# Side-chain replacements in a minibinder against a DUF2203 protein

The target was a DUF2203 domain-containing protein from Gemmatimonadota.

Target sequence: MTKKFSLDEANRMLPLVTRIVRDIIEHYREWQRTVEAFEIAATLNRSDKPTPEAEALQHKAQELARDIQGFVGELTRLGLEFKGFELGLVDFPADVEGRNIFWCWKHGEPEVGYWHDLDAGFNGRQPVDALLQPSIAHHH

Starting binder sequence: MPEPLSAREKLARVRQFGEELFEENREQLVDAAERSGASARAIRRRLREFDRERRRFQRRMDALAESYDRRQ

Backbone model:
Amino acid sequence: MTKKFSLDEANRMLPLVTRIVRDIIEHYREWQRTVEAFEIAATLNRSDKPTPEAEALQHKAQELARDIQGFVGELTRLGLEFKGFELGLVDFPADVEGRNIFWCWKHGEPEVGYWHDLDAGFNGRQPVDALLQPSIAHHH
Amino acid sequence: MPEPLSAREKLARVRQFGEELFEENREQLVDAAERSGASARAIRRRLREFDRERRRFQRRMDALAESYDRRQ
Repeated sequence: MTKKFSLDEANRMLPLVTRIVRDIIEHYREWQRTVEAFEIAATLNRSDKPTPEAEALQHKAQELARDIQGFVGELTRLGLEFKGFELGLVDFPADVEGRNIFWCWKHGEPEVGYWHDLDAGFNGRQPVDALLQPSIAHHH
Repeated sequence: MPEPLSAREKLARVRQFGEELFEENREQLVDAAERSGASARAIRRRLREFDRERRRFQRRMDALAESYDRRQ
């Protein structure tokens, strides 16, 4: 069974989720820089033997990739979807009156304040206030 | 003792670890989306940004590998 989150649960988890996502993004940016440096070093190398610089960069890239995999695994074990390394998007699975949706948070946002349905993405997300407004026709 | 890796083999290692990073994350996204009942179309939409990042990395690694192959 897939864990479902209330909006309050999602916001209570956000301090932990923020730290994990920050680690992911910082390590991914360093991984990108390390791969770029490796590419430059490898391009300048005219021999079949790696230079000490390229060797160190390869090992650093490997270590960073393993660290990122571990951090993403932490989010997955919490039941969350991490939606791409550059944007830092996290979706919290939710069930609102039998409807499967996501609470949506982007790195840097101070709270979980958006939602989208299963078929929408970041660009189709809406403020939670619009979802949580009571229907006047259903409550008196 | 195994022979030291060549420069070309080190490139293959960098490519391999990058591919493993992207593939594991992709599998987790697909698994989570399927458990949530998302359609195949919705899953493809969720993966669009991620797959773009992955293809960009692949193209850079392929270009570097081609550069090595031309040095023969």

All structures, and all gains or losses in binding, were computed rather than measured.

## Trial 1: F17V + R46A

In the starting binder, the first parent, F17 lay against target Q62, while R46 formed a salt bridge with target E81 and contacted K83, F102 and L118. Predicted binding was greatly reduced. The variant could not be placed reliably, leaving neither replacement singled out.

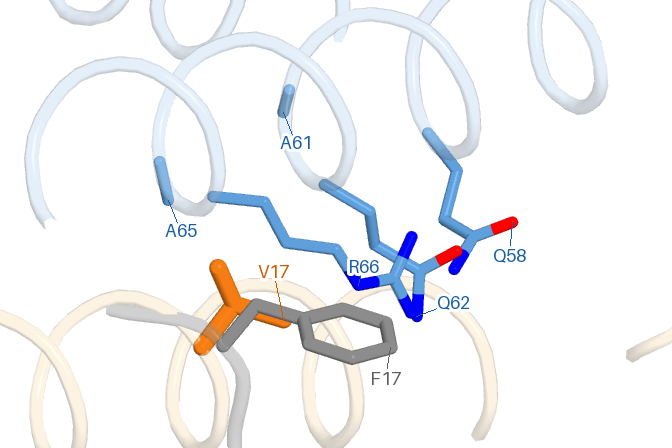
F17V near target Q62, with the old side chain gray, the new one orange and target residues blue. In every panel, a dashed line is a polar contact in that particular model; the text follows the consensus of the predictions, so the two can differ.

## Trial 2: L11Q + L64Y

Binder L11 touched target F38, and L64 met target E39 and A42. The pair fell far below the parent in silico, yielding no dependable complex. Added polarity at 11 or bulk at 64 may have disturbed packing.

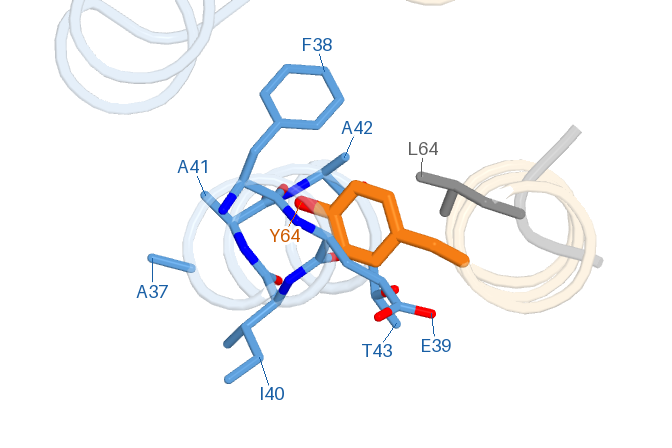
L64Y, overlaid on the parent's pose, near target E39 and A42.

## Trial 3: F17L + A33K + F57Y

Binder F17 and F57 rested on target Q62 and W31, respectively, and the A33 backbone hydrogen-bonded to target E81. The modelled interface deteriorated severely. No credible arrangement remained to show why.

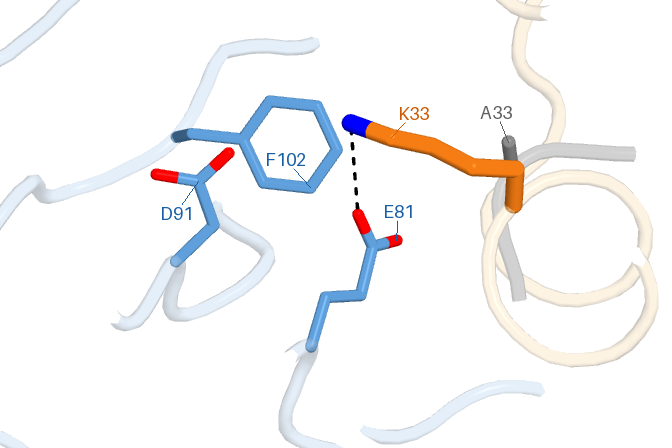
A33K near target E81, D91 and F102.

## Trial 4: V14F + L21S + N25H + Q28T

The original binder residues spanned target F38 and Q58 (V14), I68 (L21), F85 (L21 and N25) and T76 (Q28). Predicted binding dropped sharply, and the binder's position became uncertain. Crowding at 14 or lost hydrophobic surface at 21 could have contributed.

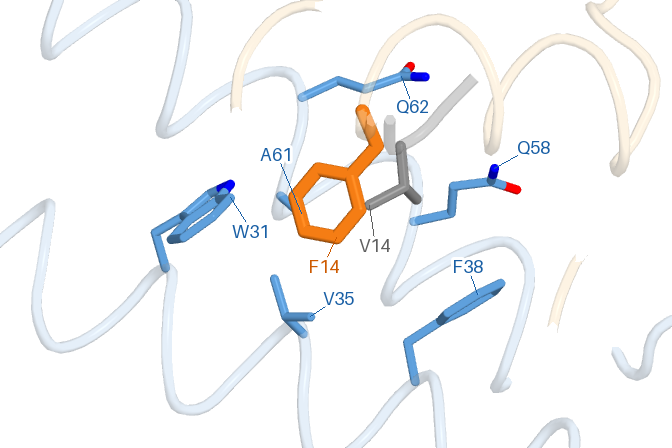
V14F near target V35, F38 and Q58.

## Trial 5: K10Q + A38N

Binder K10 formed a salt bridge with target E55 and contacted F38, P50 and Q58; binder A38, in the loop, grazed target L118. The variant outperformed the parent in silico and took its place.

Binder Q10 lay against target F38, P50, A54 and Q58, while N38 made only glancing contacts. The salt bridge appeared dispensable, although neither replacement was tested alone.

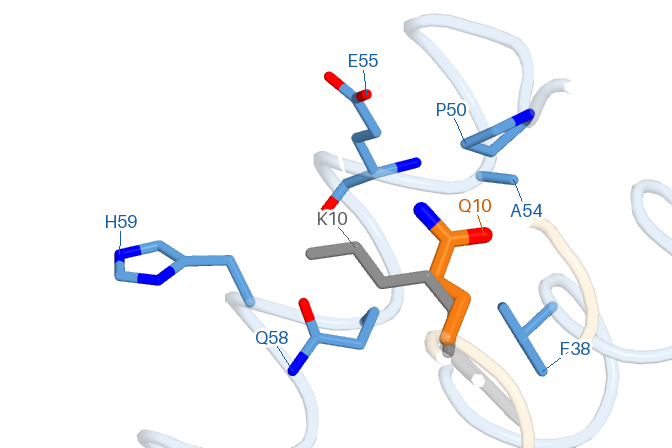
K10Q among target F38, P50, A54, E55 and Q58.

## Trial 6: E20A + Q28K

Binder E20 hydrogen-bonded through its backbone to target Q69, and Q28 skimmed target V72, G73 and T76. Predicted binding was essentially unchanged, so the parent stayed. Binder A20 kept the bond, which needs no particular side chain, and K28 reached the target Q69 backbone without evident benefit.

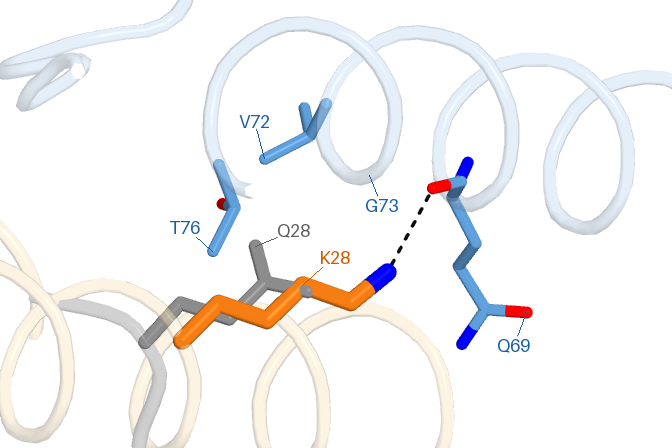
Q28K near target Q69, V72, G73 and T76.

## Trial 7: F17I + F22Y + Y68P

Binder F17 touched target Q62, F22 lay against target W31 and F85, and Y68 brushed target A42. The modelled interface improved greatly, making this the parent.

Binder Y22 kept its aromatic neighbours and added packing and a hydrogen bond with target Y28. Binder I17 still met target Q62, P68 met target T43, and R15 gained a salt bridge to target E39. Tyrosine plausibly suited an aromatic patch with a polar edge, but its contribution was not isolated.

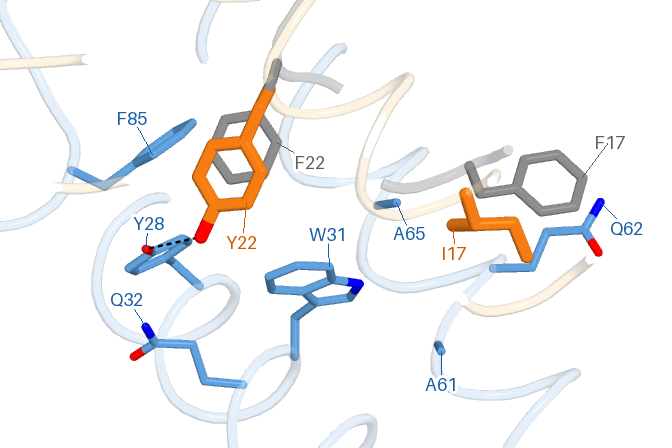
F22Y and F17I near target Y28, W31, Q62 and F85.

## Trial 8: Q28K + A33L + A42R + R56P

Binder R56 formed a salt bridge with target E86; the other three made only slight contacts. The variant underperformed badly in silico and had no trustworthy placement. Proline removed the positive charge and probably distorted the binder's second helix.

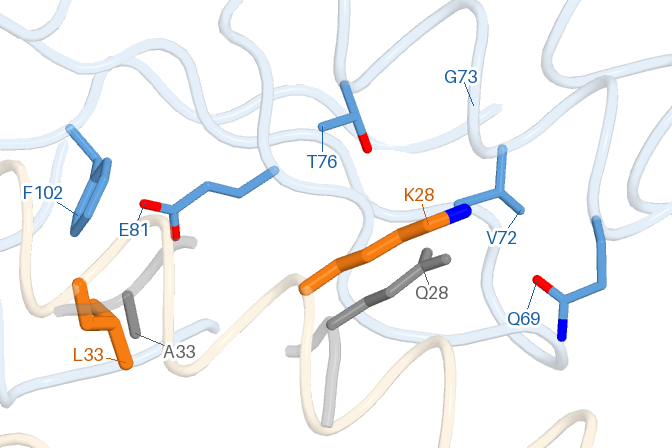
Q28K and A33L near target V72, T76, E81 and F102.

## Trial 9: A33Y + N38H + L64T

Binder A33 grazed target E81, N38 hydrogen-bonded to it, and L64 lay on target E36 and I40. Predicted binding was much reduced. Binder Y33 now pressed against target E81, H38 bonded to the target L118 backbone instead, and T64 shifted to target E39. Weaker hydrophobic packing at 64 was one possible cause.

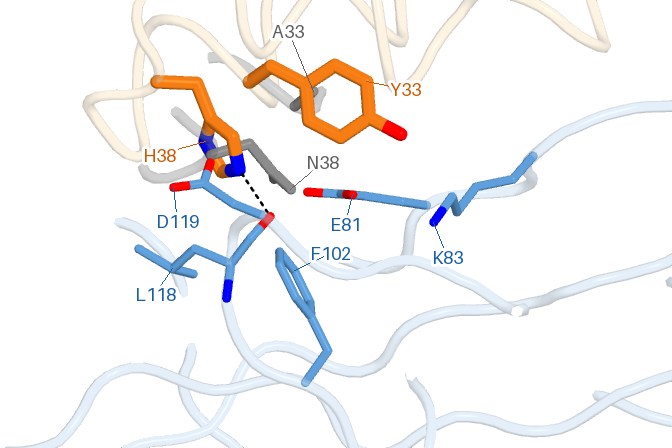
N38H and A33Y near target E81, F102 and L118.

## Trial 10: L21I + E24P + E53F

Binder L21 nestled among target W31, A65, I68 and Q69. Binder E24 hydrogen-bonded to target Q69, and E53 to the target backbone at F85 and E86. The modelled interface deteriorated.

Binder I21 stayed packed, P24 lost steady contact, and F53 moved toward target W31 and V35. Lost hydrogen bonds or a proline-strained helix may have been responsible.

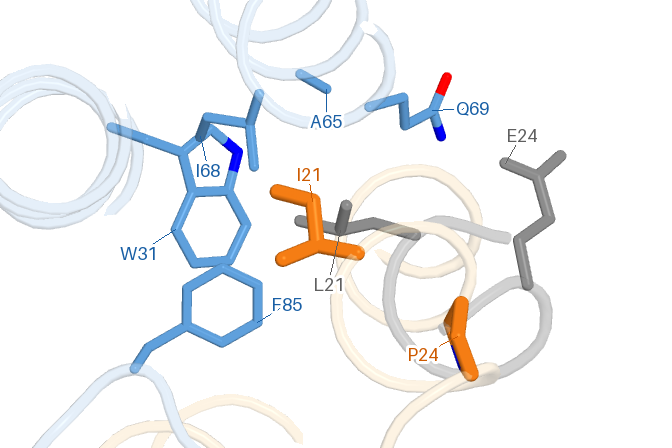
L21I and E24P near target W31, I68 and Q69.

## Trial 11: A33M + S36R + E53D + L64A

Binder A33 and S36 adjoined target E81, E53 bonded to the target backbone at F85 and E86, and L64 touched target E36 and I40. This combination underperformed in silico.

Binder R36 gained salt bridges to target E81 and D91 but approached the positive K83. Binder D53 lost the backbone bonds, and M33 and A64 made little contact. These costs apparently outweighed the new pairings.

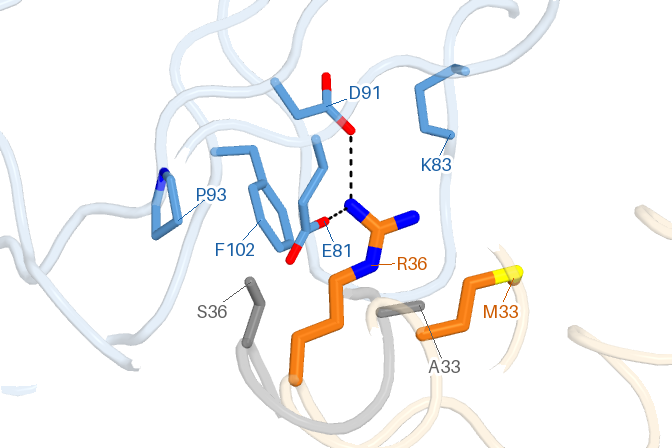
S36R and A33M near target E81, K83 and D91.

## Trial 12: A7R + R46Y + R71L

Binder A7 and R46 hydrogen-bonded to the target backbone at D48 and K83, respectively, and R71 touched target I40. Predicted binding fell steeply. Binder R7 added bonds to the target backbone at A42 and N45, Y46 bonded to the side chain of target K83, and L71 disengaged. The contacts did not explain so large a loss.

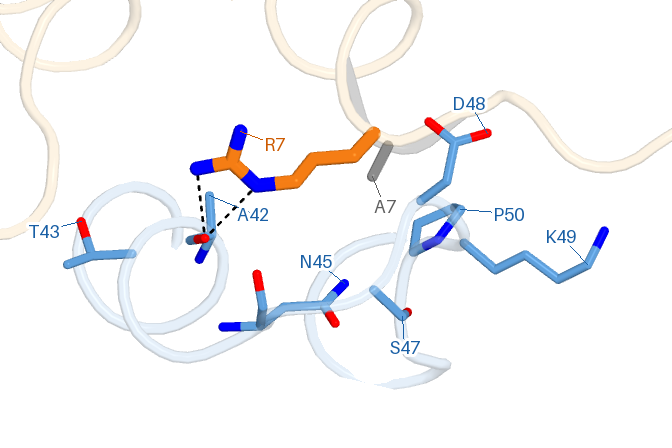
A7R near target A42, N45 and D48.

## Trial 13: E24Q + N25Q + E53S

Binder E24 and N25 hydrogen-bonded to target Q69, and E53 to the target backbone at F85 and E86. The variant roughly matched the parent in silico and was not kept. Binder Q24, Q25 and S53 bonded to target Q69, F82 and E86, respectively. Relief of repulsion from target E86 may have offset the lost bonds.

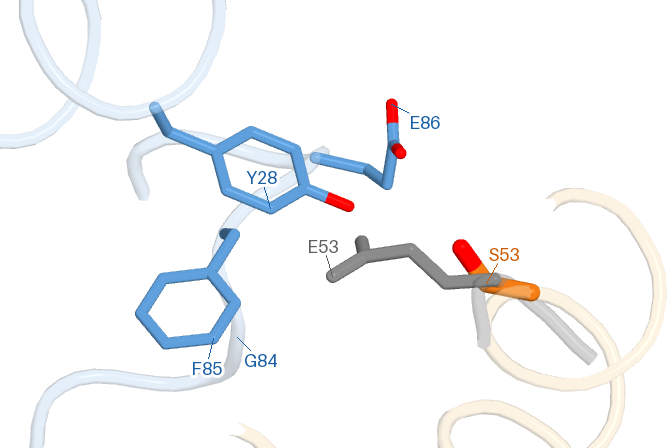
E53S near target F85 and E86.

## Trial 14: L29K + R46N + L64M

Binder L29 brushed target F82, R46 bonded to the target K83 backbone, and L64 touched target E36 and I40. The modelled interface deteriorated drastically. Without a reliable complex, the cause remained unresolved.

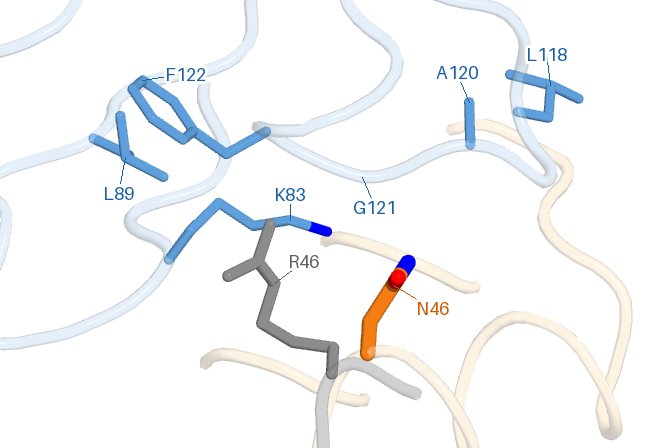
R46N near target K83, G121 and F122.

## Trial 15: R41T + F50K + L64P

Along the binder's second helix, R41 grazed target D119, F50 rested on target F85, and L64 met target E36 and I40. Predicted binding was greatly reduced, with no convincing docked arrangement. Charge in place of an aromatic contact and proline within a helix were both plausible liabilities.

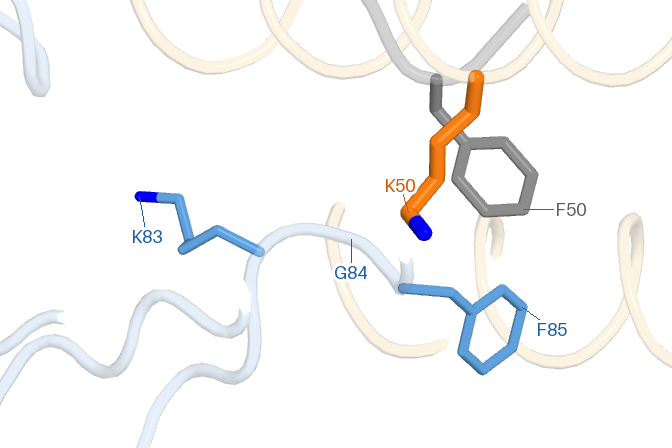
F50K, overlaid on the parent's pose, near target K83, G84 and F85.

## Trial 16: A7L + V14I

Binder A7 touched target D48, and V14 sat against target F38 and Q58. The pair underperformed by a wide margin in silico. Binder L7 additionally reached target A42 and N45, and I14 reached target V35, but Q10 lost target P50 and A54. The larger residue at 14 may have fitted poorly, though the contacts were inconclusive.

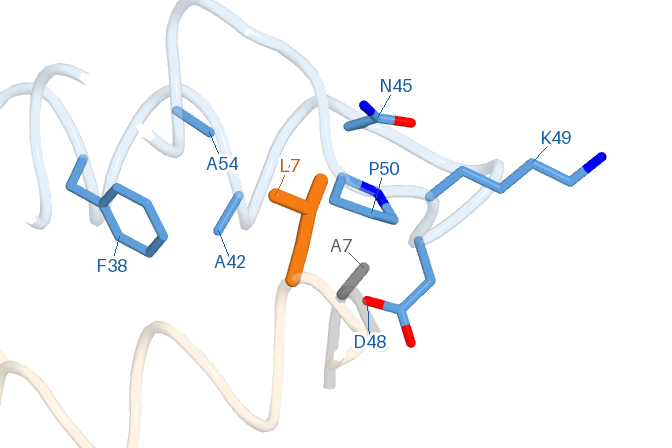
A7L near target A42, N45 and D48.

## Trial 17: S6Y + A7D + E24Q + S39K

Binder S6 and A7 adjoined target D48, while E24 and S39 hydrogen-bonded to target Q69 and D119, respectively. A large reduction in predicted binding followed, and no placement was dependable. Repulsion between binder D7 and target D48 was one candidate cause.

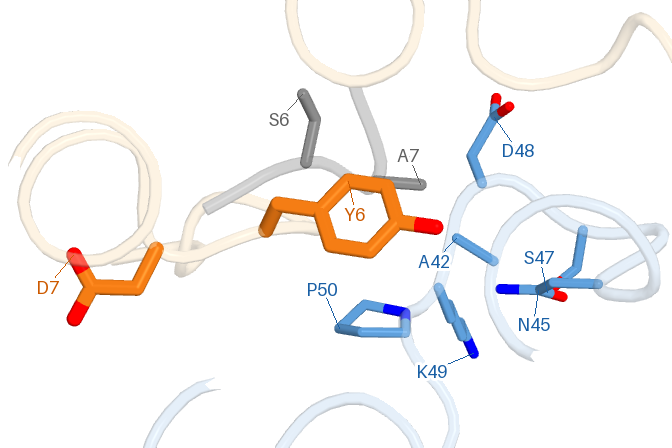
S6Y and A7D near target D48 and P50.

## Trial 18: A7L + E24D + L29Q + R46D

Binder A7, E24 and L29 adjoined target D48, Q69 and F82, respectively, and R46 sat beside the like-charged target K83. Predicted binding improved, and the variant became the parent.

Binder D46 formed a salt bridge with target K83 and a hydrogen bond to the F122 backbone, despite nearby D91. Binder L7 spread across target F38, A42, N45 and D48; D24 kept the bond to target Q69, and Q29 met target K83. Charge reversal at 46 probably helped, since neutral residues there had appeared only in losing variants. The presence of A7L here also cast suspicion on V14I in trial 16.

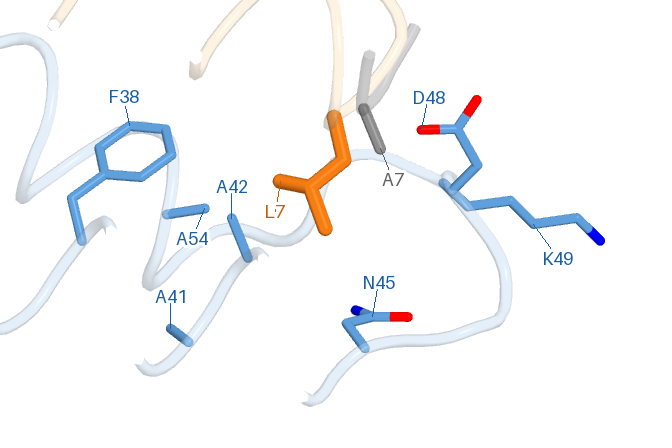
A7L near target F38, A42, N45 and D48.

## The resulting design

The best design came from trial 18 and far outperformed the start in silico. It carried A7L + K10Q + F17I + F22Y + E24D + L29Q + A38N + R46D + Y68P.

Final binder sequence: MPEPLSLREQLARVRQIGEELYEDNREQQVDAAERSGNSARAIRRDLREFDRERRRFQRRMDALAESPDRRQ

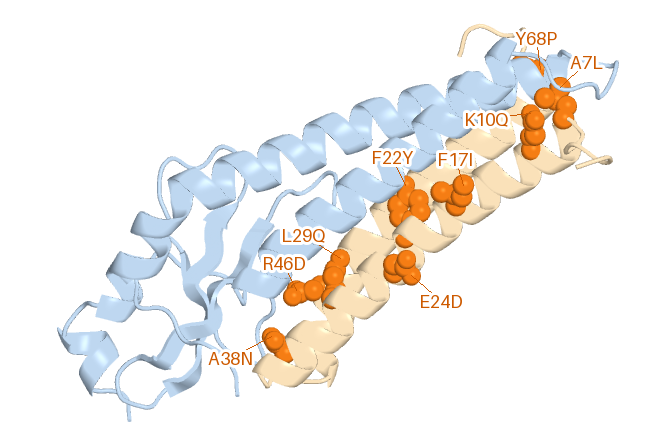
The final complex, with the target pale blue, the binder pale orange and side chains differing from the start as orange spheres.

## What the predictions favored

Because replacements always came in groups, preferences at single positions are inferences. The predictions favored aliphatic binder residues at 7, 11 and 14 around target F38, and binder L21, Y22, F50 and F57 around target W31 and F85, with the tyrosine also bonding to target Y28.

Complementary charges bordered this core: binder R15, D46 and R56 faced target E39, K83 and E86, respectively. Neutral glutamine sufficed at binder position 10, and position 24 suited a hydrogen-bonding partner for target Q69.

The binder changes to avoid, seen only in variants with reduced predicted binding, were prolines within helices, polar residues at 11, 21 or 50, enlargement of V14 or A33, and replacement of L64.